The target is 7,8-dihydroneopterin aldolase from a Chitinophagales bacterium, an enzyme of folate biosynthesis. Its site spans a short helix, neighbouring strands and loops, and mixes charged side chains with exposed leucines and prolines.

Target sequence: MIIALEGMIFHARIGYYDEEQLLRNKIEVSVEVTIDSNVKEPMDDIDTTINYENVYELIKNIVSEPSKLIESLVKKIILQIASGYPSAKSIKVRVAKINPPLSGQVERVWVKEEWVQGV

Starting design, an 81-residue minibinder: GALAVLDFIPTGDLSPGALENLRTILQVLDTMLAKGQPYDLKVFEQSAEITYEEAFPDESDEQIERRTDQFMRALRRTLAQ

Computed backbone of the complex, before any changes:
């Protein structure tokens, strides 16, 4: 079973330069978590699945702290989800910086990482 | 300083919190100018856009873009002196 939160928008202090550490930038976060599901005995109980509200709040708290590199943010999100959900078989995270401060017009720059349990 | 920008944009419809956020943006720029530090106006533009989006959550993207462009035109004018 795959549980995904796609297109989460945050206003974060993210970037290498001093003004980026003091001012907010727009970022988009997407997450996919793959877990085993018991198809033979389906259960309608919030305690038997990943609570996507808790995943959202976890990510919100991580992005609330200033970061220099978007890849560091990606790694923090993966580590926190893996720690909080030991049943996760894989975690995919993408963080995009919207309208990044480059010499040309670029809609977004992003980093994506996949984590796989036991690899 | 860059705080003069507030004299050249509409501020009457801004909440005190939104106005303070714009003031903070301009104070950061003034600090960097005083130190002779390199800066990128795109970072200041995005921060102003965020301020307007939060202040006017019911406005369209085009309306927010117009407010942000107005702020940035005033900012560039002030920097050119």
């Amino acid at each position: 079973m795959i549980i995904a939160l796609e297109g989460m928008i945050f206003h974060a202090r993210i970037g290498y330069y001093d003004e980026e550490q003091l001012l907010r930038n727009k970022i988009e976060v997407s997450v996919e978590v793959t877990i085993d599901s018991n198809v033979k005995e389906p259960m309608d109980d919030i305690d038997t699945t990943i609570n996507y509200e808790n995943v959202y709040e976890l990510i919100k708290n991580i992005v609330s702290e200033p970061s220099k590199l978007i890849e560091s943010l990606v790694k923090k999100i993966i580590l926190q989800i893996a720690s909080g959900y030991p049943s996760a078989k894989s975690i995919k995270v993408r963080v995009a910086k919207i309208n990044p401060p480059l010499s040309g017009q670029v809609e977004r720059v992003w980093v994506k990482e996949e984590w796989v349990q036991g690899v | 300083g860059a705080l003069a920008v507030l004299d050249f944009i509409p501020t009457g419809d801004l909440s005190p919190g939104a106005l303070e956020n714009l003031r903070t943006i301009l104070q950061v720029l003034d600090t960097m100018l005083a130190k002779g530090q390199p800066y990128d106006l795109k970072v200041f533009e995005q921060s102003a856009e965020i301020t307007y989006e939060e202040a006017f959550p019911d406005e369209s993207d085009e309306q927010i873009e117009r407010r942000t462009d107005q702020f940035m035109r005033a900012l560039r004018r002030t920097l050119a002196q």

The binder approaches with its second and third helices and the loop between them. All structures and binding effects described here are computed predictions, not measurements.

The first design changes phenylalanine 44 to aspartate in the binder's third helix, and predicted affinity is much lower. Phe44 rests against the target's Glu19 and Leu23, whereas the variant cannot be placed reliably. Aspartate probably fails to cover the leucine while bringing negative charge near the glutamate. The starting design remains the current lead.

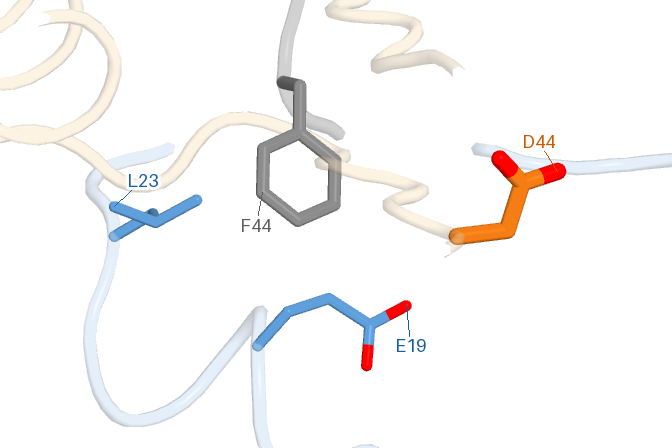
Phenylalanine 44 to aspartate, laid onto the earlier pose, with the old side chain gray, the new one orange and the target's Glu19 and Leu23 blue. In every panel, a dashed line is a polar contact in that particular model; the text counts only contacts that most of the models share.

Changing phenylalanine 44 to tyrosine and glutamate 53 to glutamine, both in the third helix, is predicted to be tolerated. Tyrosine keeps the ring's packing and adds a hydrogen bond to the target's Glu19, while position 53 trades a salt bridge with the target's Lys26 for a hydrogen bond. With no net gain, neither edit is kept.

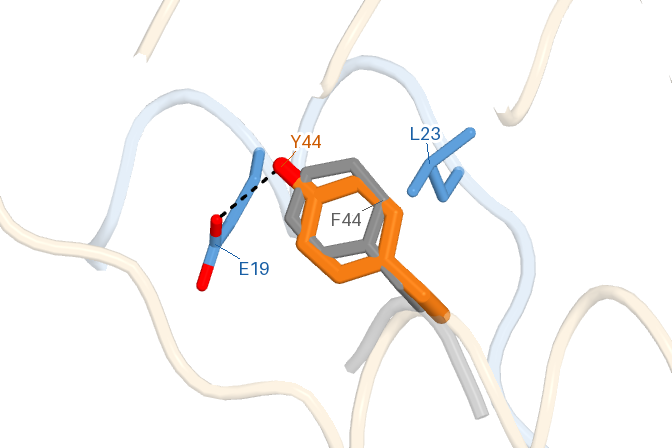
Phenylalanine 44 to tyrosine, beside the target's Glu19 and Leu23.

With phenylalanine 44 to methionine and glutamate 54 to asparagine, predicted affinity is lower. The pose becomes uncertain. Methionine lacks the flat ring that lies on the target's Leu23, and asparagine lacks the charge with which Glu54, a partner of the target's His11, pairs with its Arg24. Either loss could be responsible.

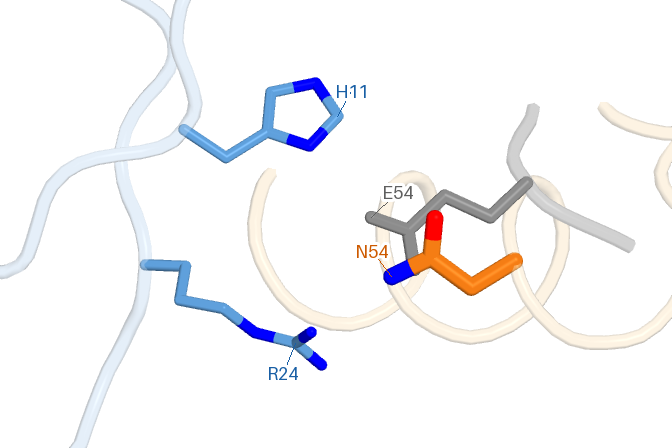
Glutamate 54 to asparagine, near the target's His11 and Arg24.

Glutamine 46 to serine, combined with glutamate 54 to aspartate in the same helix, leaves predicted affinity about the same. Gln46 hydrogen-bonds to the target backbone at Lys26 and Ile98, while serine only grazes the surface. Asp54 gives up His11 but retains the Arg24 salt bridge, suggesting that charge matters more than reach here. The current lead stands.

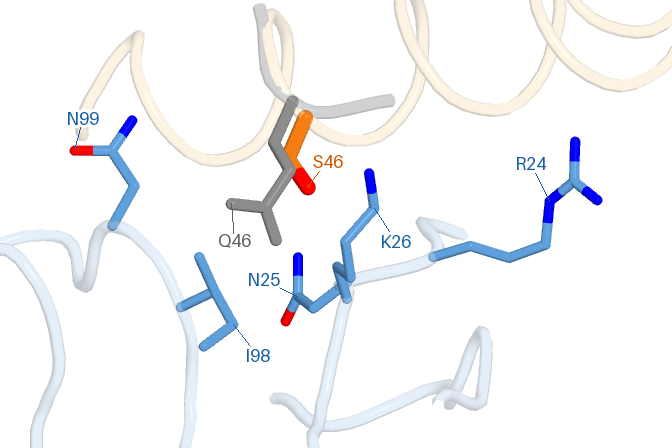
Glutamine 46 to serine, with target residues Arg24 to Lys26, Ile98 and Asn99.

The next design, valine 43 to phenylalanine with glutamine 46 to glutamate, is predicted to be damaging. No dependable pose emerges. Val43, on the third helix, sits among the target's Glu19, Glu20, Leu23 and Pro101, where a ring may be too bulky. Glutamate also lacks the amide with which Gln46 can donate hydrogen bonds to the target backbone.

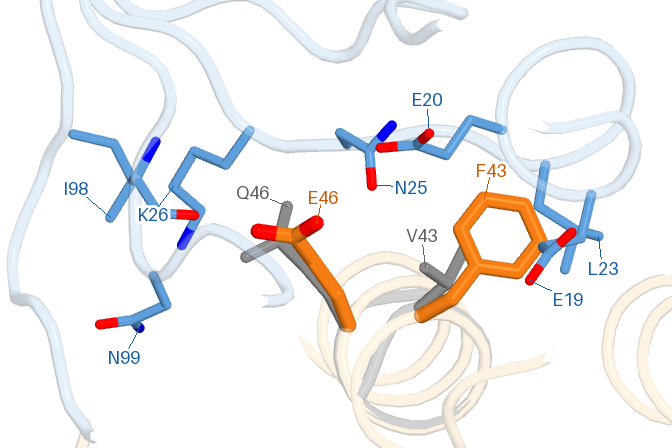
Valine 43 to phenylalanine and glutamine 46 to glutamate, laid onto the earlier pose near the target's Glu19, Glu20, Leu23, Lys26 and Ile98.

Valine 28 to leucine in the second helix, together with phenylalanine 44 to valine, lowers predicted affinity. The original residues both touch the target's Leu23, and Val28 also meets Leu22. The variant has no clear placement, but as both replacements are hydrophobic, shape is a likelier problem than polarity.

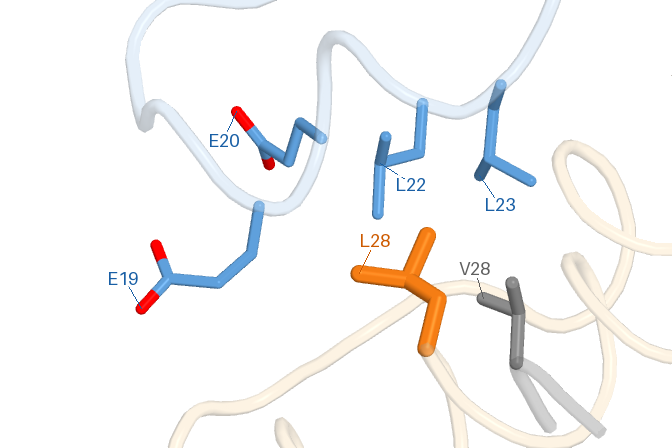
Valine 28 to leucine, facing the target's Glu19, Glu20, Leu22 and Leu23.

Predicted affinity is also lower for aspartate 40 to glutamine with isoleucine 50 to tyrosine. In the binder's loop, Asp40 touches the target's Pro101 and makes a backbone hydrogen bond to Glu19. Ile50, on the third helix, nestles against the target's His11, Arg24 and Asn25. Tyrosine may crowd that space, though the unresolved pose leaves the cause open.

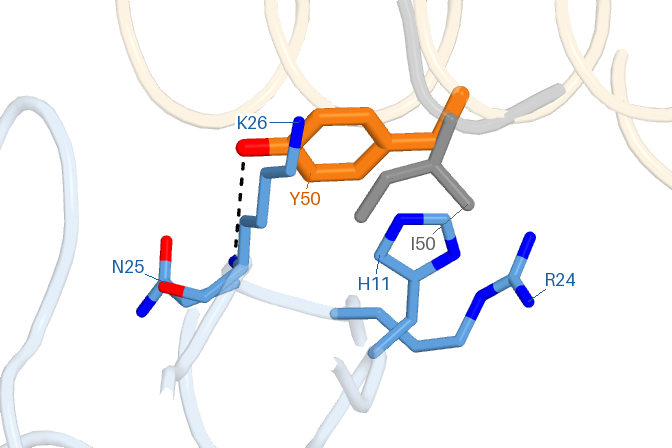
Isoleucine 50 to tyrosine, by the target's His11, Arg24, Asn25 and Lys26.

Aspartate 40 to leucine with lysine 42 to phenylalanine is predicted to be severely damaging. Lys42, early in the third helix, lies on the target's Pro101 and hydrogen-bonds to the backbone of Leu102 and Gly104. A phenyl ring cannot supply those bonds, and leucine removes a polar group that may help start the helix. The variant finds no convincing pose.

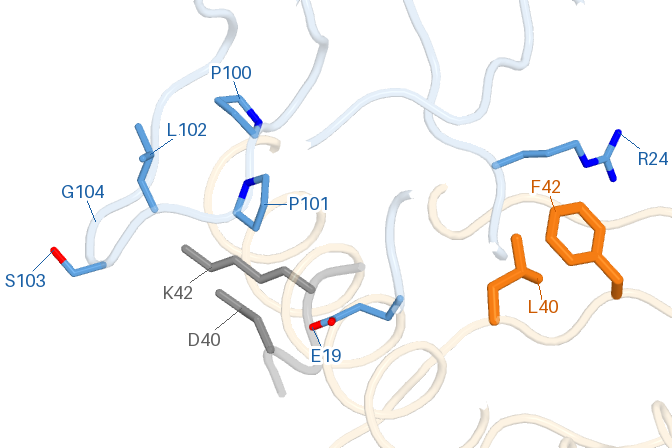
Aspartate 40 to leucine and lysine 42 to phenylalanine, laid onto the earlier pose by the target's Glu19 and Pro100 to Gly104.

When glutamate 53 becomes leucine and glutamate 54 becomes isoleucine, predicted affinity falls sharply. The glutamates pair with the target's Lys26 and Arg24, respectively. Hydrophobic replacements offer these charges no partner, which plausibly explains why the binder no longer settles into a reliable position.

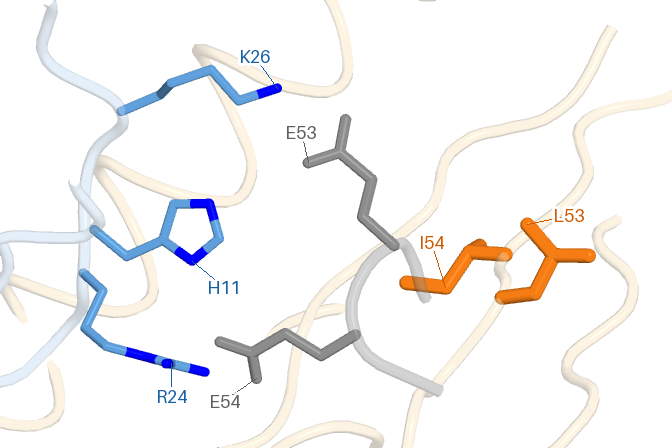
Glutamate 53 to leucine and glutamate 54 to isoleucine, laid onto the earlier pose against the target's His11, Arg24 and Lys26.

Glutamate 49 to methionine, alone in the third helix, is predicted to be tolerated. Glu49 only brushes the target's Lys26, and methionine makes no lasting contact, so the position appears peripheral in this pose. The starting design is still the current lead.

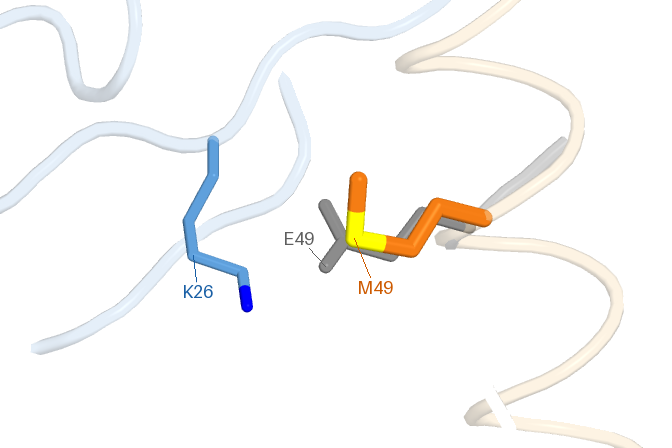
Glutamate 49 to methionine, near the target's Lys26.

For valine 43 to aspartate, predicted affinity is much higher. The new side chain keeps valine's contact with the target's Pro101, gives up its packing on Glu19, Glu20 and Leu23, and forms a salt bridge with Lys97. That pairing apparently outweighs the like charge of nearby Glu20. The second helix may contribute too, as the binder's Thr24 and Ile25 now reach the target's Leu22 and Leu23. This design becomes the current lead.

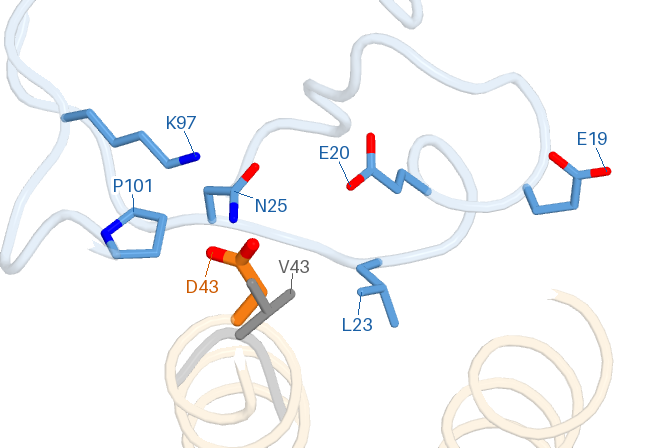
Valine 43 to aspartate, among the target's Glu19, Glu20, Leu23, Lys97 and Pro101.

On that background, isoleucine 25 to leucine with phenylalanine 44 to isoleucine gives much lower predicted affinity. Both original residues press on the target's Leu23. Ile44 still does, but Leu25 hardly reaches it. Looser coverage of the leucine is a reasonable inference, although the contacts change little for so large a loss.

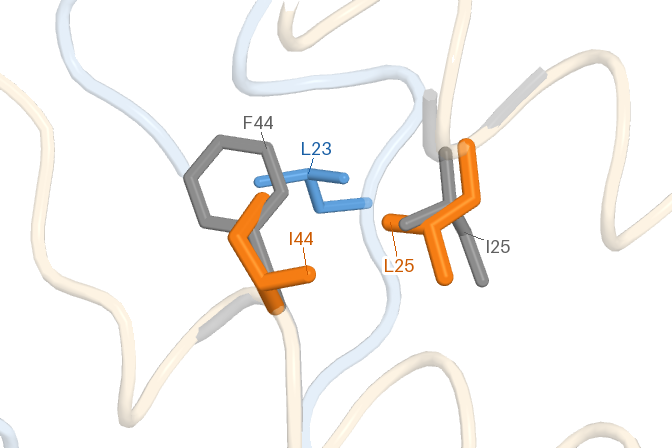
Isoleucine 25 to leucine and phenylalanine 44 to isoleucine, around the target's Leu23.

Lysine 35 to glutamine in the second helix, paired with glutamate 49 to arginine, is predicted to be strongly damaging. In the current lead, Lys35 forms a salt bridge with the target's Glu19, and Glu49 now forms one with its Lys26. The edits neutralize the first pairing and set like charges together at the second, perhaps why the pose becomes unreliable.

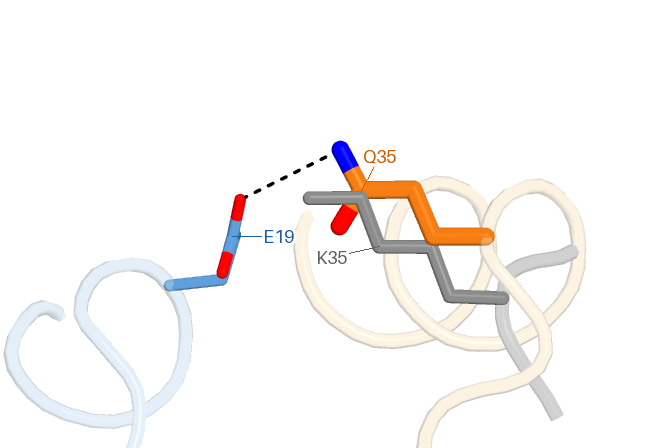
Lysine 35 to glutamine, beside the target's Glu19.

Predicted affinity is lower after the single edit of lysine 42 to methionine. Methionine lies against the target's Asn99, Pro100 and Ser103, in place of lysine's Pro101 contact and its hydrogen bonds to the backbone of Leu102 and Gly104. This loop seems to prefer a long side chain with a charged tip to a purely hydrophobic one.

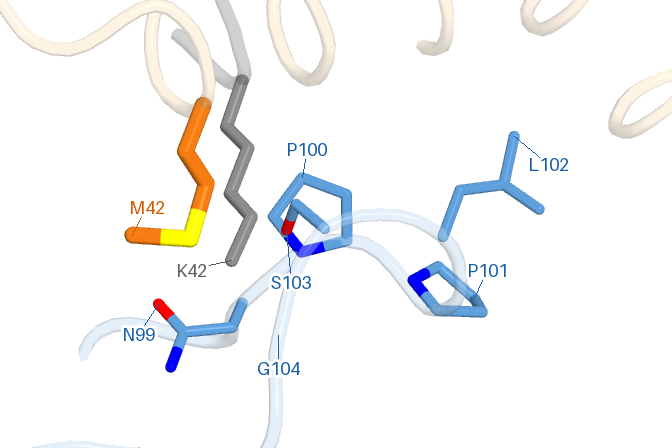
Lysine 42 to methionine, along the target loop from Asn99 to Gly104.

Lysine 35 to tyrosine with serine 47 to tryptophan brings a large drop in predicted affinity. Ser47, midway along the third helix, fits against the target's Leu23 and hydrogen-bonds to the Arg24 backbone, probably leaving little room for tryptophan. Tyrosine also forfeits the salt bridge to Glu19. With no trustworthy pose, the two effects cannot be separated.

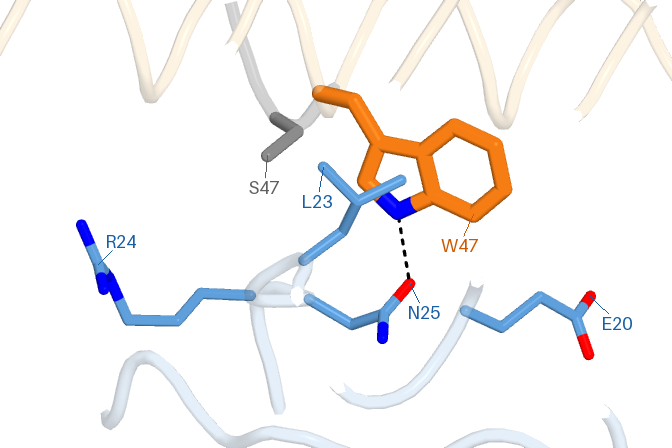
Serine 47 to tryptophan, with the target's Glu20, Leu23, Arg24 and Asn25.

Glutamine 46 to asparagine with threonine 51 to aspartate, both in the third helix, is predicted to be advantageous. The shorter amide leaves the target's Asn25, Lys26 and Ile98 to hydrogen-bond with the backbone and side chain of Asn99. Asp51 turns a hydrogen bond with the target's Arg24 into a salt bridge. Either could drive the gain, which comes even as the binder's Asp43 loses its Lys97 pairing and Lys42 its bond to Gly104. Both edits enter the current lead.

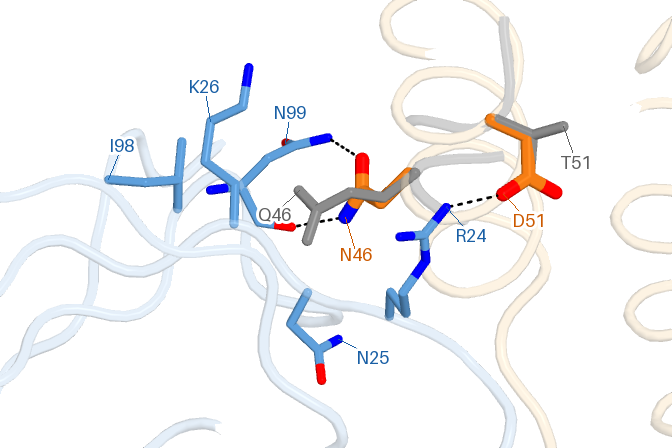
Glutamine 46 to asparagine and threonine 51 to aspartate, facing the target's Arg24 to Lys26, Ile98 and Asn99.

With leucine 33 to arginine in the second helix and glutamine 37 to arginine in the loop, predicted affinity is higher. Arg37 preserves glutamine's packing on the target's Tyr17 and adds a salt bridge to Glu19. Position 33 makes no consistent target contact before or after, so Arg37 is the more obvious explanation, though it is not tested alone. Both are carried forward in the current lead.

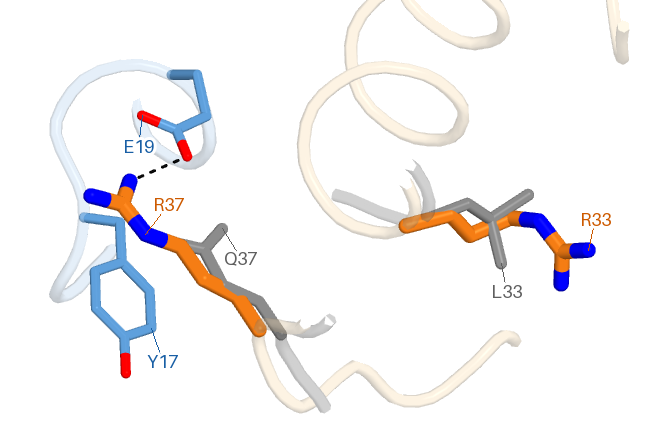
Glutamine 37 to arginine and leucine 33 to arginine, with the target's Tyr17 and Glu19.

Valine 28 to proline with aspartate 51 to glutamate is predicted to be highly damaging. Their own contacts do not explain this: Pro28 still touches the target's Glu19, Leu22 and Leu23, and Glu51 still pairs with Arg24. Proline may distort the second helix, which would fit the binder's Lys35 losing Glu19 and its Pro38 losing Tyr17.

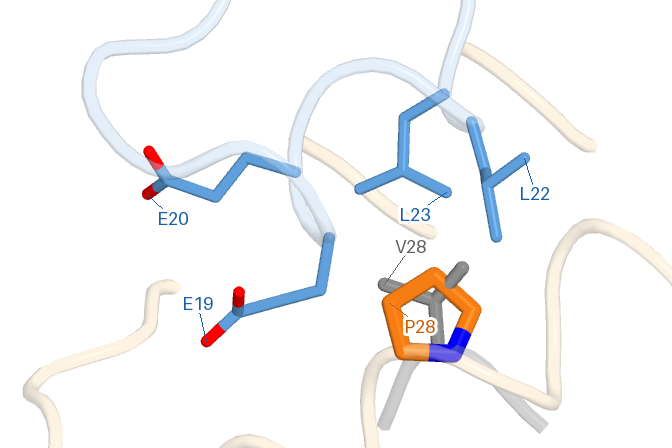
Valine 28 to proline, against the target's Glu19, Glu20, Leu22 and Leu23.

Arginine 37 to serine with aspartate 40 to glutamine yields lower predicted affinity. Serine loses the packing on the target's Tyr17 and reduces the Glu19 salt bridge to a hydrogen bond, while Gln40 touches Pro101 just as aspartate does. The visible loss is at position 37, but every design that replaces Asp40 fares worse, so that edit may contribute.

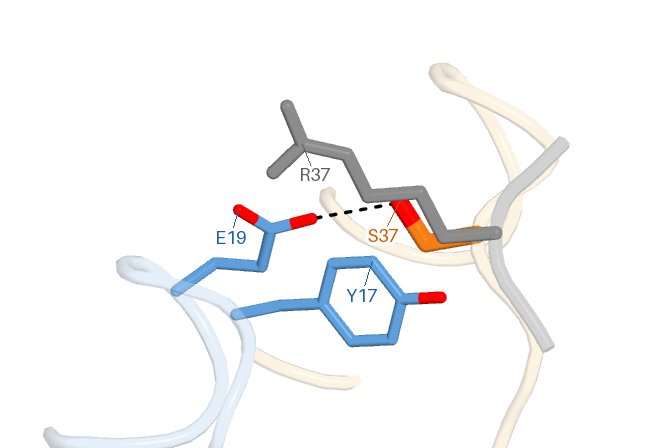
Arginine 37 to serine, near the target's Tyr17 and Glu19.

The best design overall carries Arg33, Arg37, Asp43, Asn46 and Asp51. Its predicted affinity is much higher than that of the starting design, and its interface is modelled with confidence, with the salt bridge from Asp43 to the target's Lys97 present again.

Final design: GALAVLDFIPTGDLSPGALENLRTILQVLDTMRAKGRPYDLKDFENSAEIDYEEAFPDESDEQIERRTDQFMRALRRTLAQ

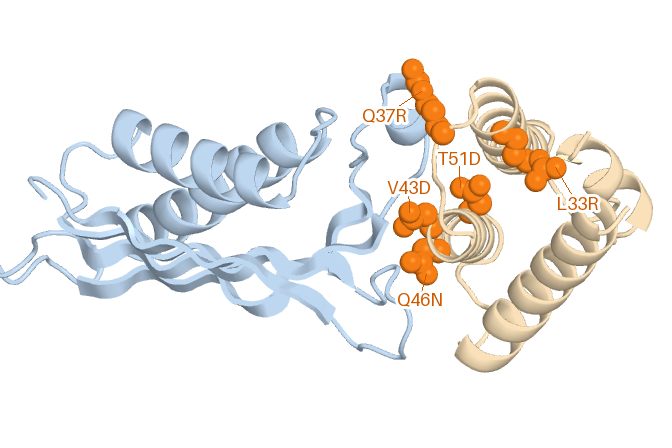
The final complex, with the target pale blue, the binder pale orange and the side chains that differ from the start as orange spheres.

The predictions favor a closely fitted hydrophobic centre surrounded by matched charges. The target's Leu22 and Leu23 are covered by the binder's Thr24, Ile25, Val28 and Phe44, with an aromatic ring preferred at 44. Small Ser47 and branched Ile50 suit the adjoining stretch around the target's Arg24. The clearest single gain comes from aspartate at binder position 43, within reach of the target's Lys97. Acidic side chains at 51 and 54 suit Arg24, and glutamate at 53 suits Lys26, though glutamine appears acceptable there. On the other flank, the binder's Lys35 and Arg37 meet the target's Glu19, with Arg37 also lying on Tyr17. The target loop beginning at Asn99 is served by lysine at 42 and a short amide at 46.

The predictions disfavor hydrophobic replacements at 42 and an acid at 44. Judging from paired edits, where blame is less certain, they also argue against bulky rings at 43, 47 and 50, non-aromatic residues at 44, proline at 28, replacing Asp40, and removing the charges that face the target's Glu19 and Arg24.